# Fitting a minibinder to cyclic pyranopterin monophosphate synthase

The surface to be covered on cyclic pyranopterin monophosphate synthase from Bacillota centres on a helix bearing valine, isoleucine and methionine side chains. Charged residues lie at both ends, and a strand runs alongside.

Target sequence: MDLTHFDNNGNAIMVDVTNKEVTERTAMAKGRIKVNKDVFDAIKNMTSKKGDVLGVARVAGIMATKRTSELIPMCHVLMITKSSIDFELFEERFEVEATCTVKVNGKTGVEMEALTGVSVALLTIYDMCKAMDKNMEINKIYLHKKTGGKSGDIENSR

Starting binder, 66 residues: QRRRNFRAFFRLIQRILSEEPDLFSPDTVERLQAVVDEILANIDSPDEIDPEYQEELIDLLENDPQ

A model of the two together, with the target as the first chain:
Amino acid sequence: MDLTHFDNNGNAIMVDVTNKEVTERTAMAKGRIKVNKDVFDAIKNMTSKKGDVLGVARVAGIMATKRTSELIPMCHVLMITKSSIDFELFEERFEVEATCTVKVNGKTGVEMEALTGVSVALLTIYDMCKAMDKNMEINKIYLHKKTGGKSGDIENSR
Amino acid sequence: QRRRNFRAFFRLIQRILSEEPDLFSPDTVERLQAVVDEILANIDSPDEIDPEYQEELIDLLENDPQ
């Protein structure tokens, strides 16, 4: 069984979606960044102020969902109708969780867009905080939920 | 130094909108450009960036009806 992104000669191709139905498709991805206490407290305090790290990370992640086909060569260009990023703080572990939710009316899912969005949001937090913490770790990036595809809905937790 | 990081970030968004307008619908690009231009015009002010501009930017980025 060959991978779907290759033709009979072994050349890379995009998957043909000509016969797929247009449906409302949603994907949600999650990921975390673990930081030290000083960074965590700074993020927590900035959340109550304008122009915070999480706000910048949100914008960067949303832009990345729309640029996914430029980064992942086999992905289709999609007209995303909604793309959002939300954050949750876990003080006992000094972790920030990003959640990226993407919607499209289209013939292919948006799993890669959601994964890319959450990844870039976390990288942006890393970049903005790296002067204060040299040991930050991005982890637990996974597809949490998807709906609207032929194979049905999926929901995972980590 | 937070203002310098934000200036560079909003200039990057401005550049992306100019160089890759196909990322959004034409109406959304025009509105995004106006909001980013307004933010940049006021970014050197001693006042904080008005949170209504940030909220409008987020709303436009999140919701592109097409």
């Amino acid at each position: 069984m060959d991978l779907t992104h290759f033709d009979n000669n072994g050349n890379a191709i995009m998957v043909d979606v000509t016969n797929k139905e247009v449906t409302e498709r949603t994907a949600m991805a999650k990921g975390r960044i673990k930081v030290n206490k000083d960074v965590f407290d700074a993020i927590k305090n900035m959340t109550s102020k304008k122009g915070d790290v999480l706000g910048v990370a949100r914008v960067a992640g949303i832009m990345a969902t729309k640029r996914t086909s430029e980064l992942i060569p086999m992905c289709h260009v999609l007209m995303i109708t909604k793309s959002s990023i939300d954050f949750e703080l876990f003080e006992e572990r000094f972790e920030v969780e990003a959640t990226c939710t993407v919607k499209v009316n289209g013939k292919t899912g948006v799993e890669m867009e959601a994964l890319t969005g959450v990844s870039v949001a976390l990288l942006t937090i890393y970049d903005m905080c790296k002067a204060m913490d040299k040991n930050m770790e991005i982890n637990k990036i996974y597809l949490h939920k998807k709906t609207g595809g032929k194979s049905g809905d999926i929901e995972n937790s980590r | 130094q937070r203002r310098r990081n934000f200036r560079a970030f909003f200039r990057l968004i401005q550049r992306i909108l100019s160089e890759e307008p196909d990322l959004f619908s034409p109406d959304t690009v025009e509105r995004l450009q106006a909001v980013v231009d307004e933010i940049l015009a006021n970014i050197d002010s001693p006042d904080e960036i008005d949170p209504e501009y940030q909220e409008e930017l987020i709303d436009l980025l999140e919701n592109d009806p097409q």

Every structure and outcome here is computed, and none is measured. Each design mutates the baseline, meaning the best binder so far. Residues belong to the binder unless identified as the target's.

## The binder's helices and connecting loops

Problem: The starting binder has no reliable placement on the target, so its contacts are unknown. What does I13R/F24L/E48L/L57F do, altering helix 1, two loops and helix 3?

Solution: It ranks lower and still cannot be placed, leaving no contacts to explain why.

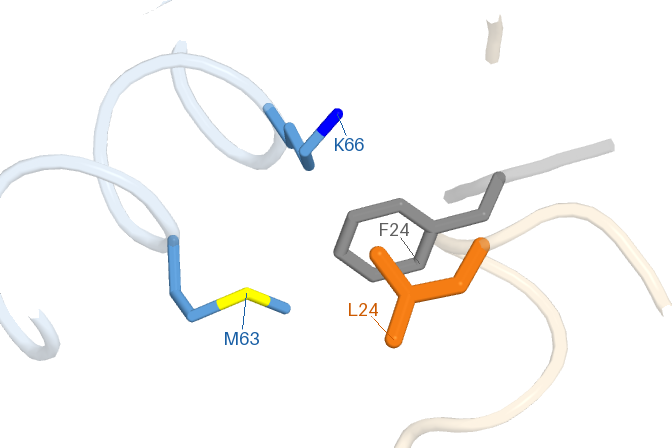
F24L near target Met63 and Lys66, with the old side chain gray, the new one orange and target residues blue. Throughout, dashed lines are the polar contacts of just the one model drawn; the text goes by what most predictions agree on, which may be fewer bonds.

Problem: E62I trades an acid in helix 3 for a branched hydrocarbon. Does that help?

Solution: The mutation is predicted to be harmful, and the pose remains uncertain. Isoleucine's weaker preference for helices may contribute.

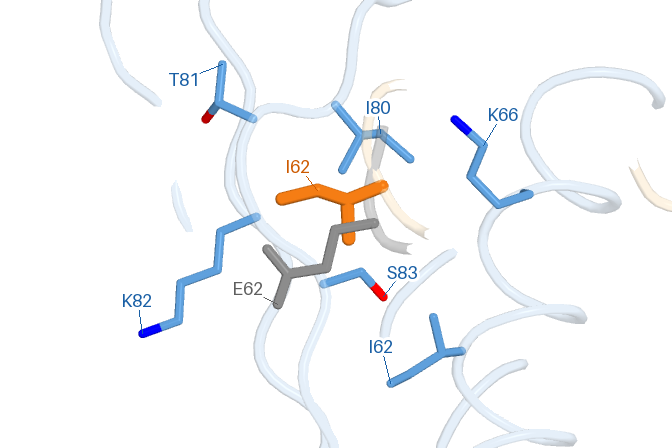
E62I near target Ile62, Lys82 and Ser83, with the old binder overlaid on the new pose.

Problem: E20Y/L23F/Q54D/D64A adds two aromatic rings to a loop, puts an acid in helix 3 and removes one from the tail. How does it fare?

Solution: It scores below the baseline. With no dependable pose, the cause is unclear.

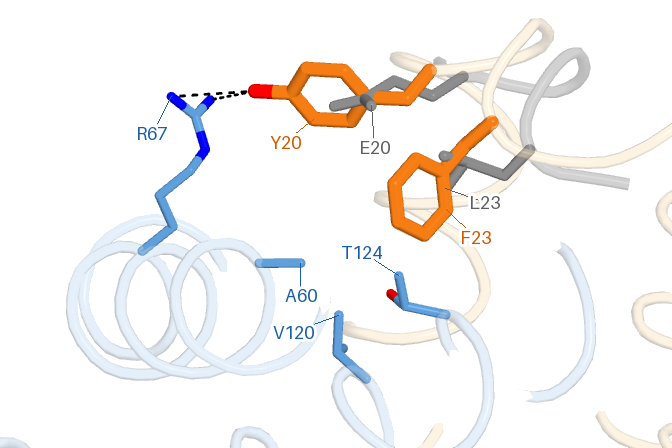
L23F and E20Y near target Ala60, Arg67, Val120 and Thr124, with the old binder overlaid.

Problem: What if F6M replaces the ring just before helix 1 with a flexible, still hydrophobic chain?

Solution: The rank hardly moves and the placement stays unresolved. The starting binder remains the baseline.

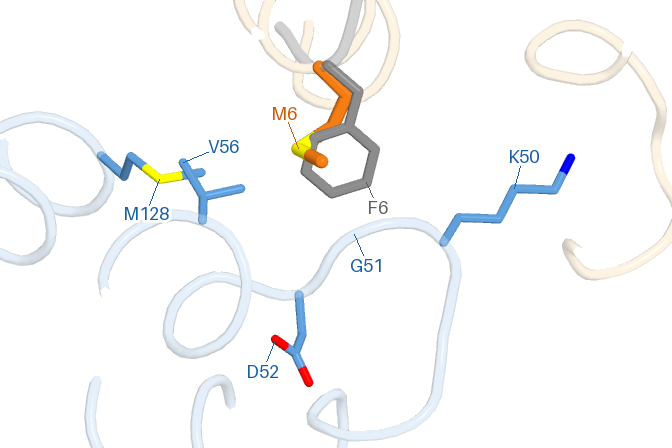
F6M near target Asp52, Val56 and Met128.

Problem: How does D64F, exchanging the tail's acid for an aromatic ring, compare?

Solution: It is inferior by the score, with no trustworthy interface to offer a reason.

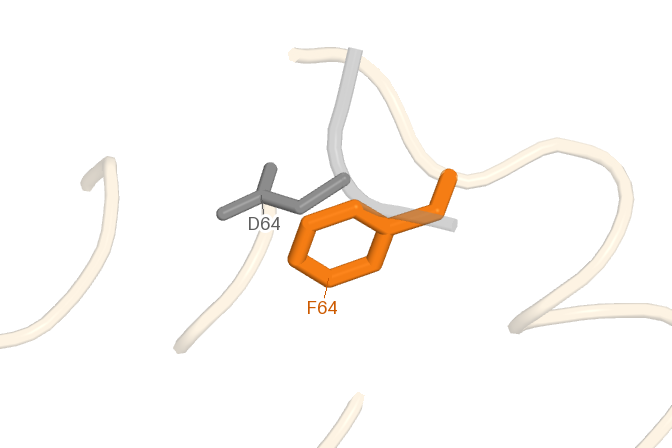
D64F with the old binder overlaid and no target residue close enough to draw.

Problem: F6N puts a small polar amide just before helix 1. What follows?

Solution: The design ranks far higher, gains a confident pose and becomes the baseline. Asn6 itself makes no lasting target contact, so the benefit is probably indirect. Asparagine often caps the start of a helix, and here it may organize the neighbouring backbone, where Asn5 hydrogen-bonds to target Asp52.

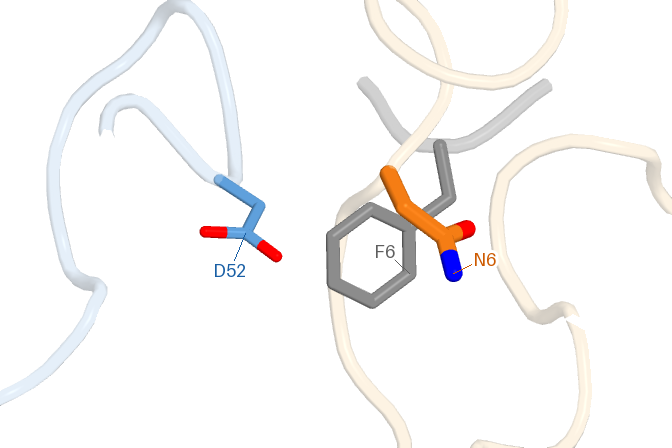
F6N near target Asp52, with the old binder overlaid.

## The two ends of the chain

Problem: Terminal Gln66 rests against target Met79, and its backbone hydrogen-bonds to target Lys66 and Ile80. What does Q66M change?

Solution: It is predicted to be harmless, but is not kept. The contacts with target Met79 and Ile80 survive, while the bond to target Lys66 goes, apparently at little cost.

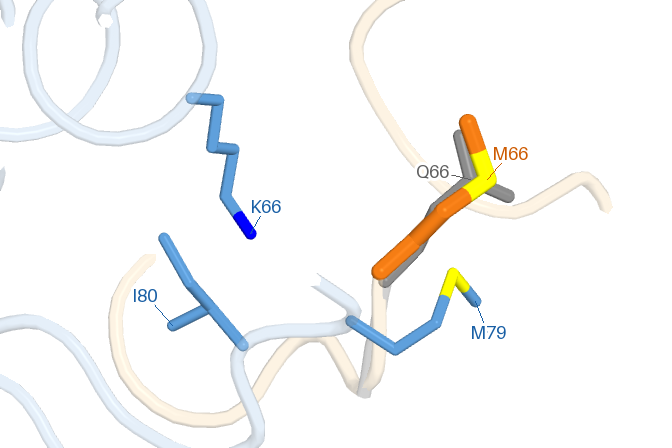
Q66M beside target Lys66, Met79 and Ile80.

Problem: Asn5, in the opening loop, lies against target Gly51 and pairs its backbone with that of target Asp52. Does N5K matter?

Solution: It scores about level, so the baseline stands. Lys5 only grazes those residues, while Leu12 gains contact with target Val56, perhaps an even trade.

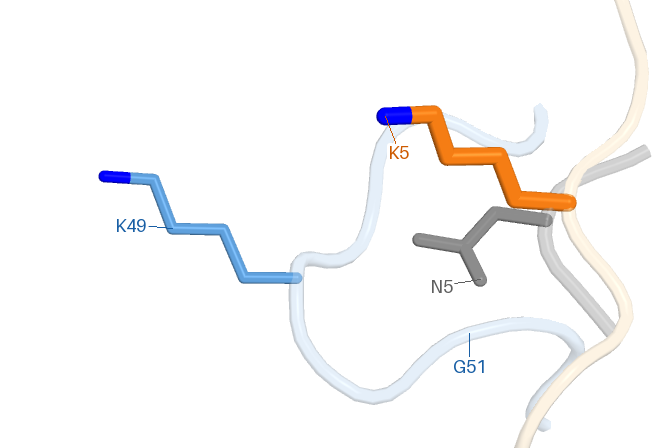
N5K beside target Lys49 and Gly51.

## Along the target's helix and strand

Problem: Leu12 in helix 1 touches target Val59, and loop residue Phe24 meets target Ile62 and Lys66. Asn63 hydrogen-bonds to target Lys82, while Pro65 skims target Met79 through Thr81. What comes of L12F/F24Y/N63Y/P65I?

Solution: The design is far less likely to bind, by the model, and loses its defined pose. Larger side chains may crowd the interface, though no single mutation can be blamed.

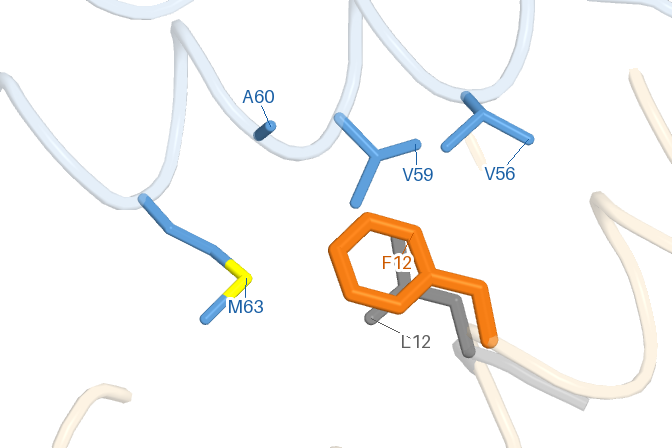
L12F near target Val56, Val59 and Met63.

Problem: Ala8 brushes target Lys50, Val56 and Met128, and Leu12 meets target Val59. Glu20 and Asp64 form salt bridges with target Arg67 and Lys66, respectively. Where does A8L/L12Y/E20K/D64E rank?

Solution: It ranks lower. Leu8 reaches target Lys50 and Tyr12 covers target Val59 and Ala60, but both bridges vanish. Lys20 puts positive charge beside target Arg67, and Glu64 instead makes a backbone bond with target Thr81. Gln66 also loses its bond to target Ile80. The lost polar pairings plausibly outweigh the added packing.

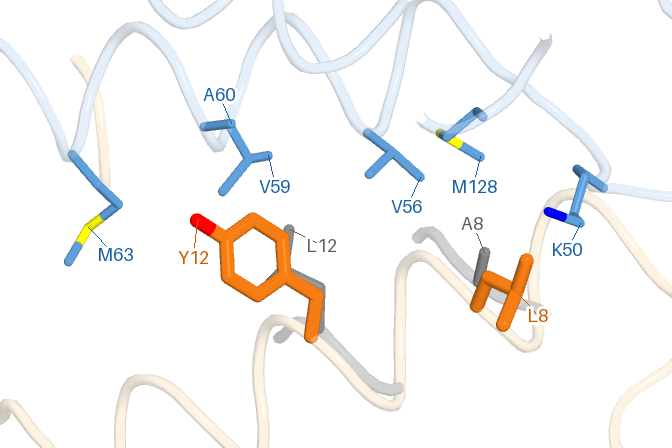
L12Y and A8L near target Lys50, Val56, Val59 and Ala60.

Problem: Arg2 has no steady partner, Leu12 touches target Val59, Glu20 pairs with target Arg67, and Asn63 bonds to target Lys82. What is the effect of R2Y/L12I/E20Q/N63D?

Solution: The set is predicted to be harmful. Yet Tyr2 meets target Met46, Ile12 spans target Val56 and Val59, and Asp63 forms a salt bridge with target Lys82. Gln20 keeps only a hydrogen bond to target Arg67, so losing that charge may cost more than these gains repay.

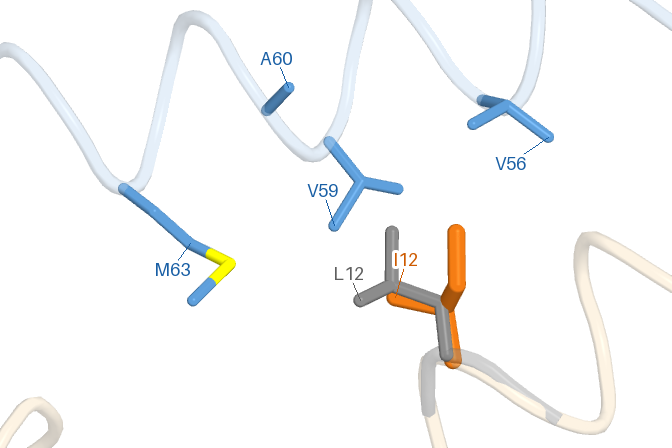
L12I near target Val56, Val59 and Met63.

Problem: Arg4 touches target Met46 and forms a salt bridge with target Asp52. How does R2I/R4L/L12V/Q66F fare, also replacing unpartnered Arg2, Leu12 against target Val59, and Gln66 against target Lys66, Met79 and Ile80?

Solution: It scores far below the baseline. Ile2 finds no partner, Val12 still touches target Val59, and Phe66 retains only the bond to target Ile80. Leu4 loses the bridge and scarcely reaches target Met46, while Asn5 leaves target Gly51, suggesting that both ends loosen.

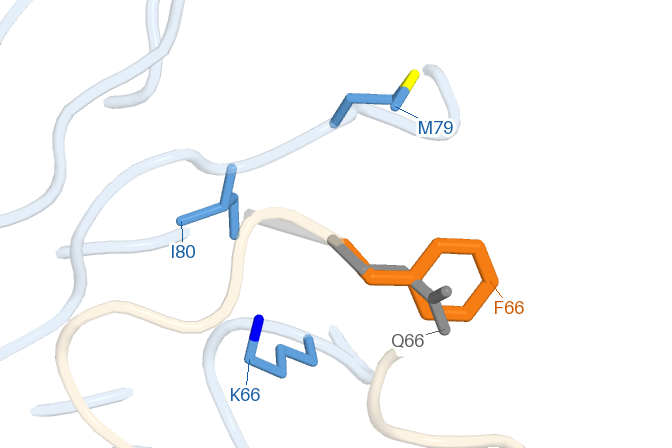
Q66F beside target Lys66, Met79 and Ile80.

Problem: N5F/L12Y/E20L/F24A alters side chains that meet target Gly51, Val59, Arg67 and Ile62, respectively. What happens?

Solution: The result is far inferior by the score and cannot be placed reliably. Removing Glu20's charge and Phe24's ring could be responsible, as could the added bulk elsewhere.

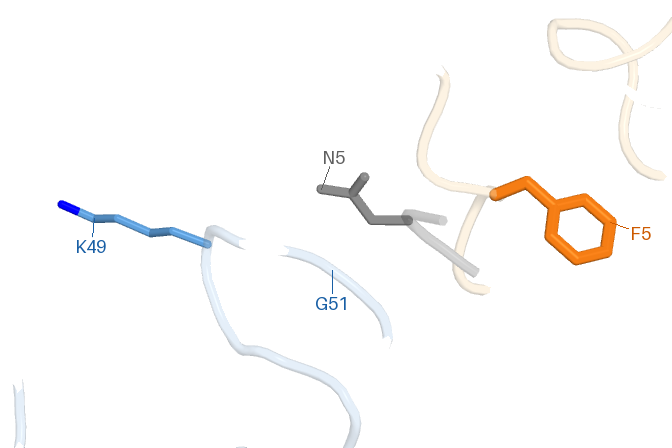
N5F near target Lys49 and Gly51, with the variant overlaid on the earlier pose.

Problem: Asn6 has no steady partner, Glu20 pairs with target Arg67, Leu23 nestles against target Met63, Lys66 and Arg67, and Glu62 lies along target Ser83 and Ser84. How does N6H/E20Y/L23E/E62N compare?

Solution: It ranks far lower, with no convincing pose. Possible causes include losing the proposed helix cap, losing the salt bridge and putting a charge where leucine packs.

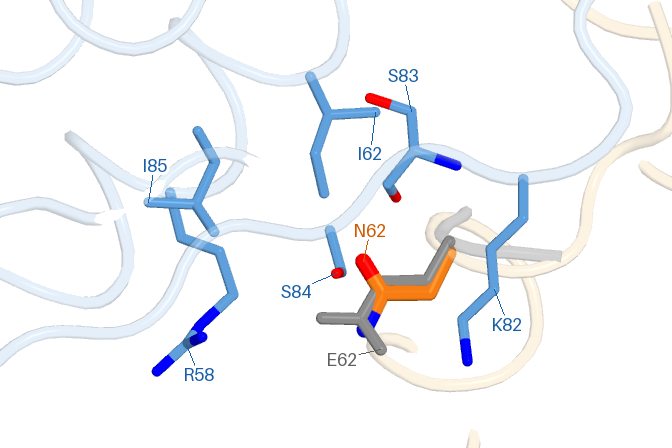
E62N near target Arg58, Lys82, Ser83 and Ser84.

Problem: N6Y/E20N/L23V/F24M enlarges unpartnered Asn6 and reshapes the loop covering target Ile62, Met63, Lys66 and Arg67. What does the model make of it?

Solution: It is predicted to be very harmful. Tyr6 hydrogen-bonds to target Gly51 and touches target Asp52, Val56 and Met128. However, Asn20 only skims target Arg67, Val23 touches that arginine alone, Met24 shifts from target Ile62 to Met63, and Phe9 leaves target Gly55. New contacts at position 6 seem unable to offset the disruption.

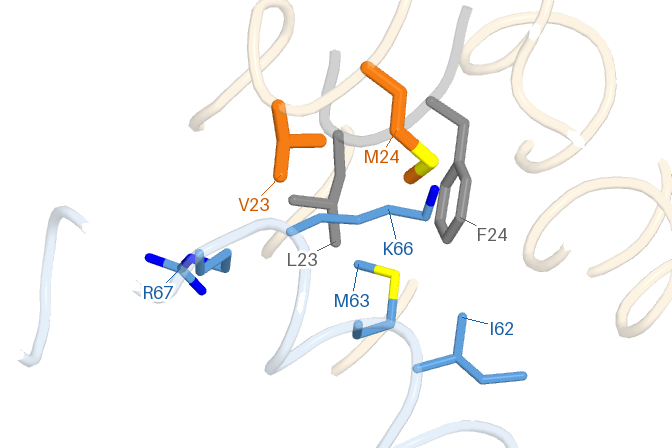
L23V and F24M near target Ile62, Met63, Lys66 and Arg67.

## The rim of the interface

Problem: The baseline still carries only F6N. What if Q66N shortens the side chain resting on target Met79?

Solution: The rank is essentially unchanged, and Gln66 stays. Asn66 loses that packing but keeps the backbone bonds to target Lys66 and Ile80, suggesting that this side chain contributes little.

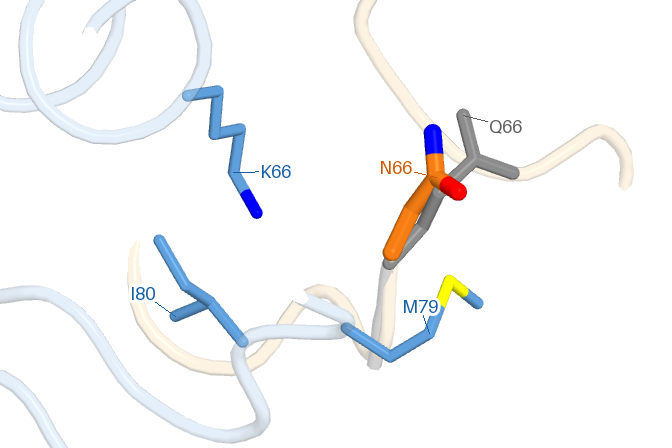
Q66N beside target Lys66, Met79 and Ile80.

Problem: Arg4 contacts target Met46 and Asp52, and Asn5 contacts target Gly51 and Asp52. Glu38 in helix 2 and Glu55 in helix 3 have no steady target partners. What does R4V/N5K/E38D/E55D do?

Solution: It scores above the baseline and replaces it. Val4 leans on target Lys49, Lys5 keeps the backbone bond to target Asp52, and Asp55 forms a salt bridge with target Lys50, while Asp38 stays unengaged. Phe9's backbone gains a bond to target Asp52 as Gln54 loses one, and Leu12 reaches target Val56. The new bridge is a plausible contributor, but only N5K has been tested alone, with little effect.

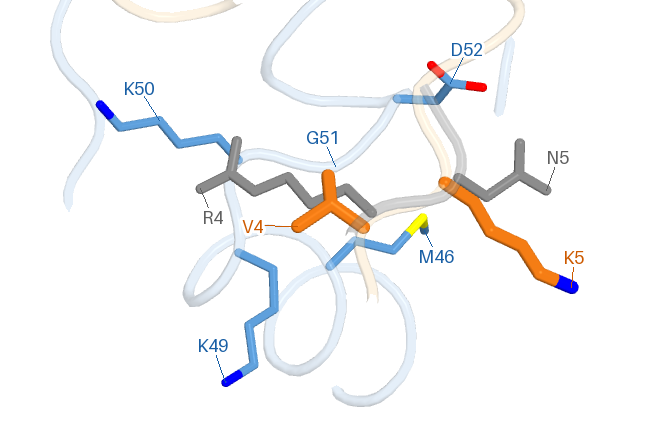
N5K and R4V near target Met46, Lys49, Lys50 and Asp52.

Problem: Glu19 in helix 1 makes no persistent target contact. Does neutralizing it with E19Q matter?

Solution: The design is about as likely to bind, by the model, and is not adopted. Gln19 is likewise unengaged, which probably explains the indifference, although Gln54 gains packing against target Lys50.

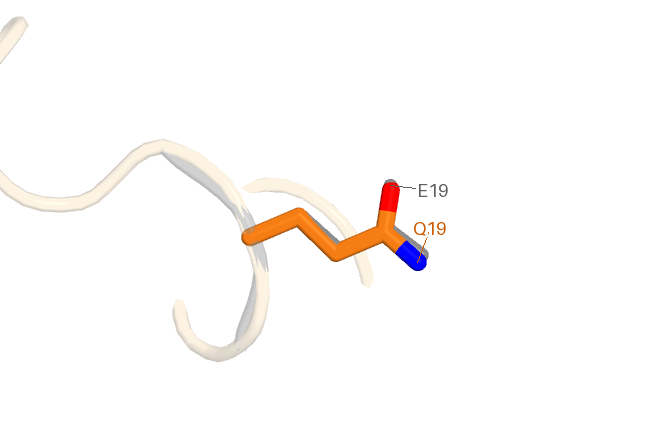
E19Q, with no target residue close enough to draw.

## The whole interface

The best design carries R4V/N5K/F6N/E38D/E55D and ranks far higher than the start, with a confidently predicted interface.

Final sequence: QRRVKNRAFFRLIQRILSEEPDLFSPDTVERLQAVVDDILANIDSPDEIDPEYQDELIDLLENDPQ

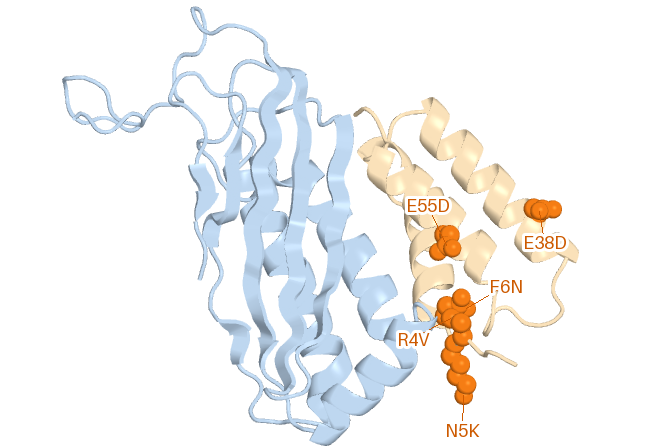
The final complex, with the target pale blue, the binder pale orange and side chains that differ from the start as orange spheres.

The predictions favor hydrophobic side chains along the target's central helix: Phe9, Leu12 and Leu61 around target Val59, Ile16 and Leu23 on target Met63, and Phe24 against target Lys66. Around them, they favor acids facing positive charges, with Glu20, Asp55 and Asp64 pairing with target Arg67, Lys50 and Lys66, respectively.

Backbone hydrogen bonds complete the modelled interface, joining the start of helix 1 to target Asp52, Glu62 to target Ser83 and Gln66 to target Ile80. The clearest single preference is for small, polar asparagine at position 6, despite its lack of a steady target contact.

The predictions discourage bulk at position 6, aromatic rings at 12, removal of the acid at 20 and smaller side chains at 23 and 24, although most of that evidence comes from combined mutations.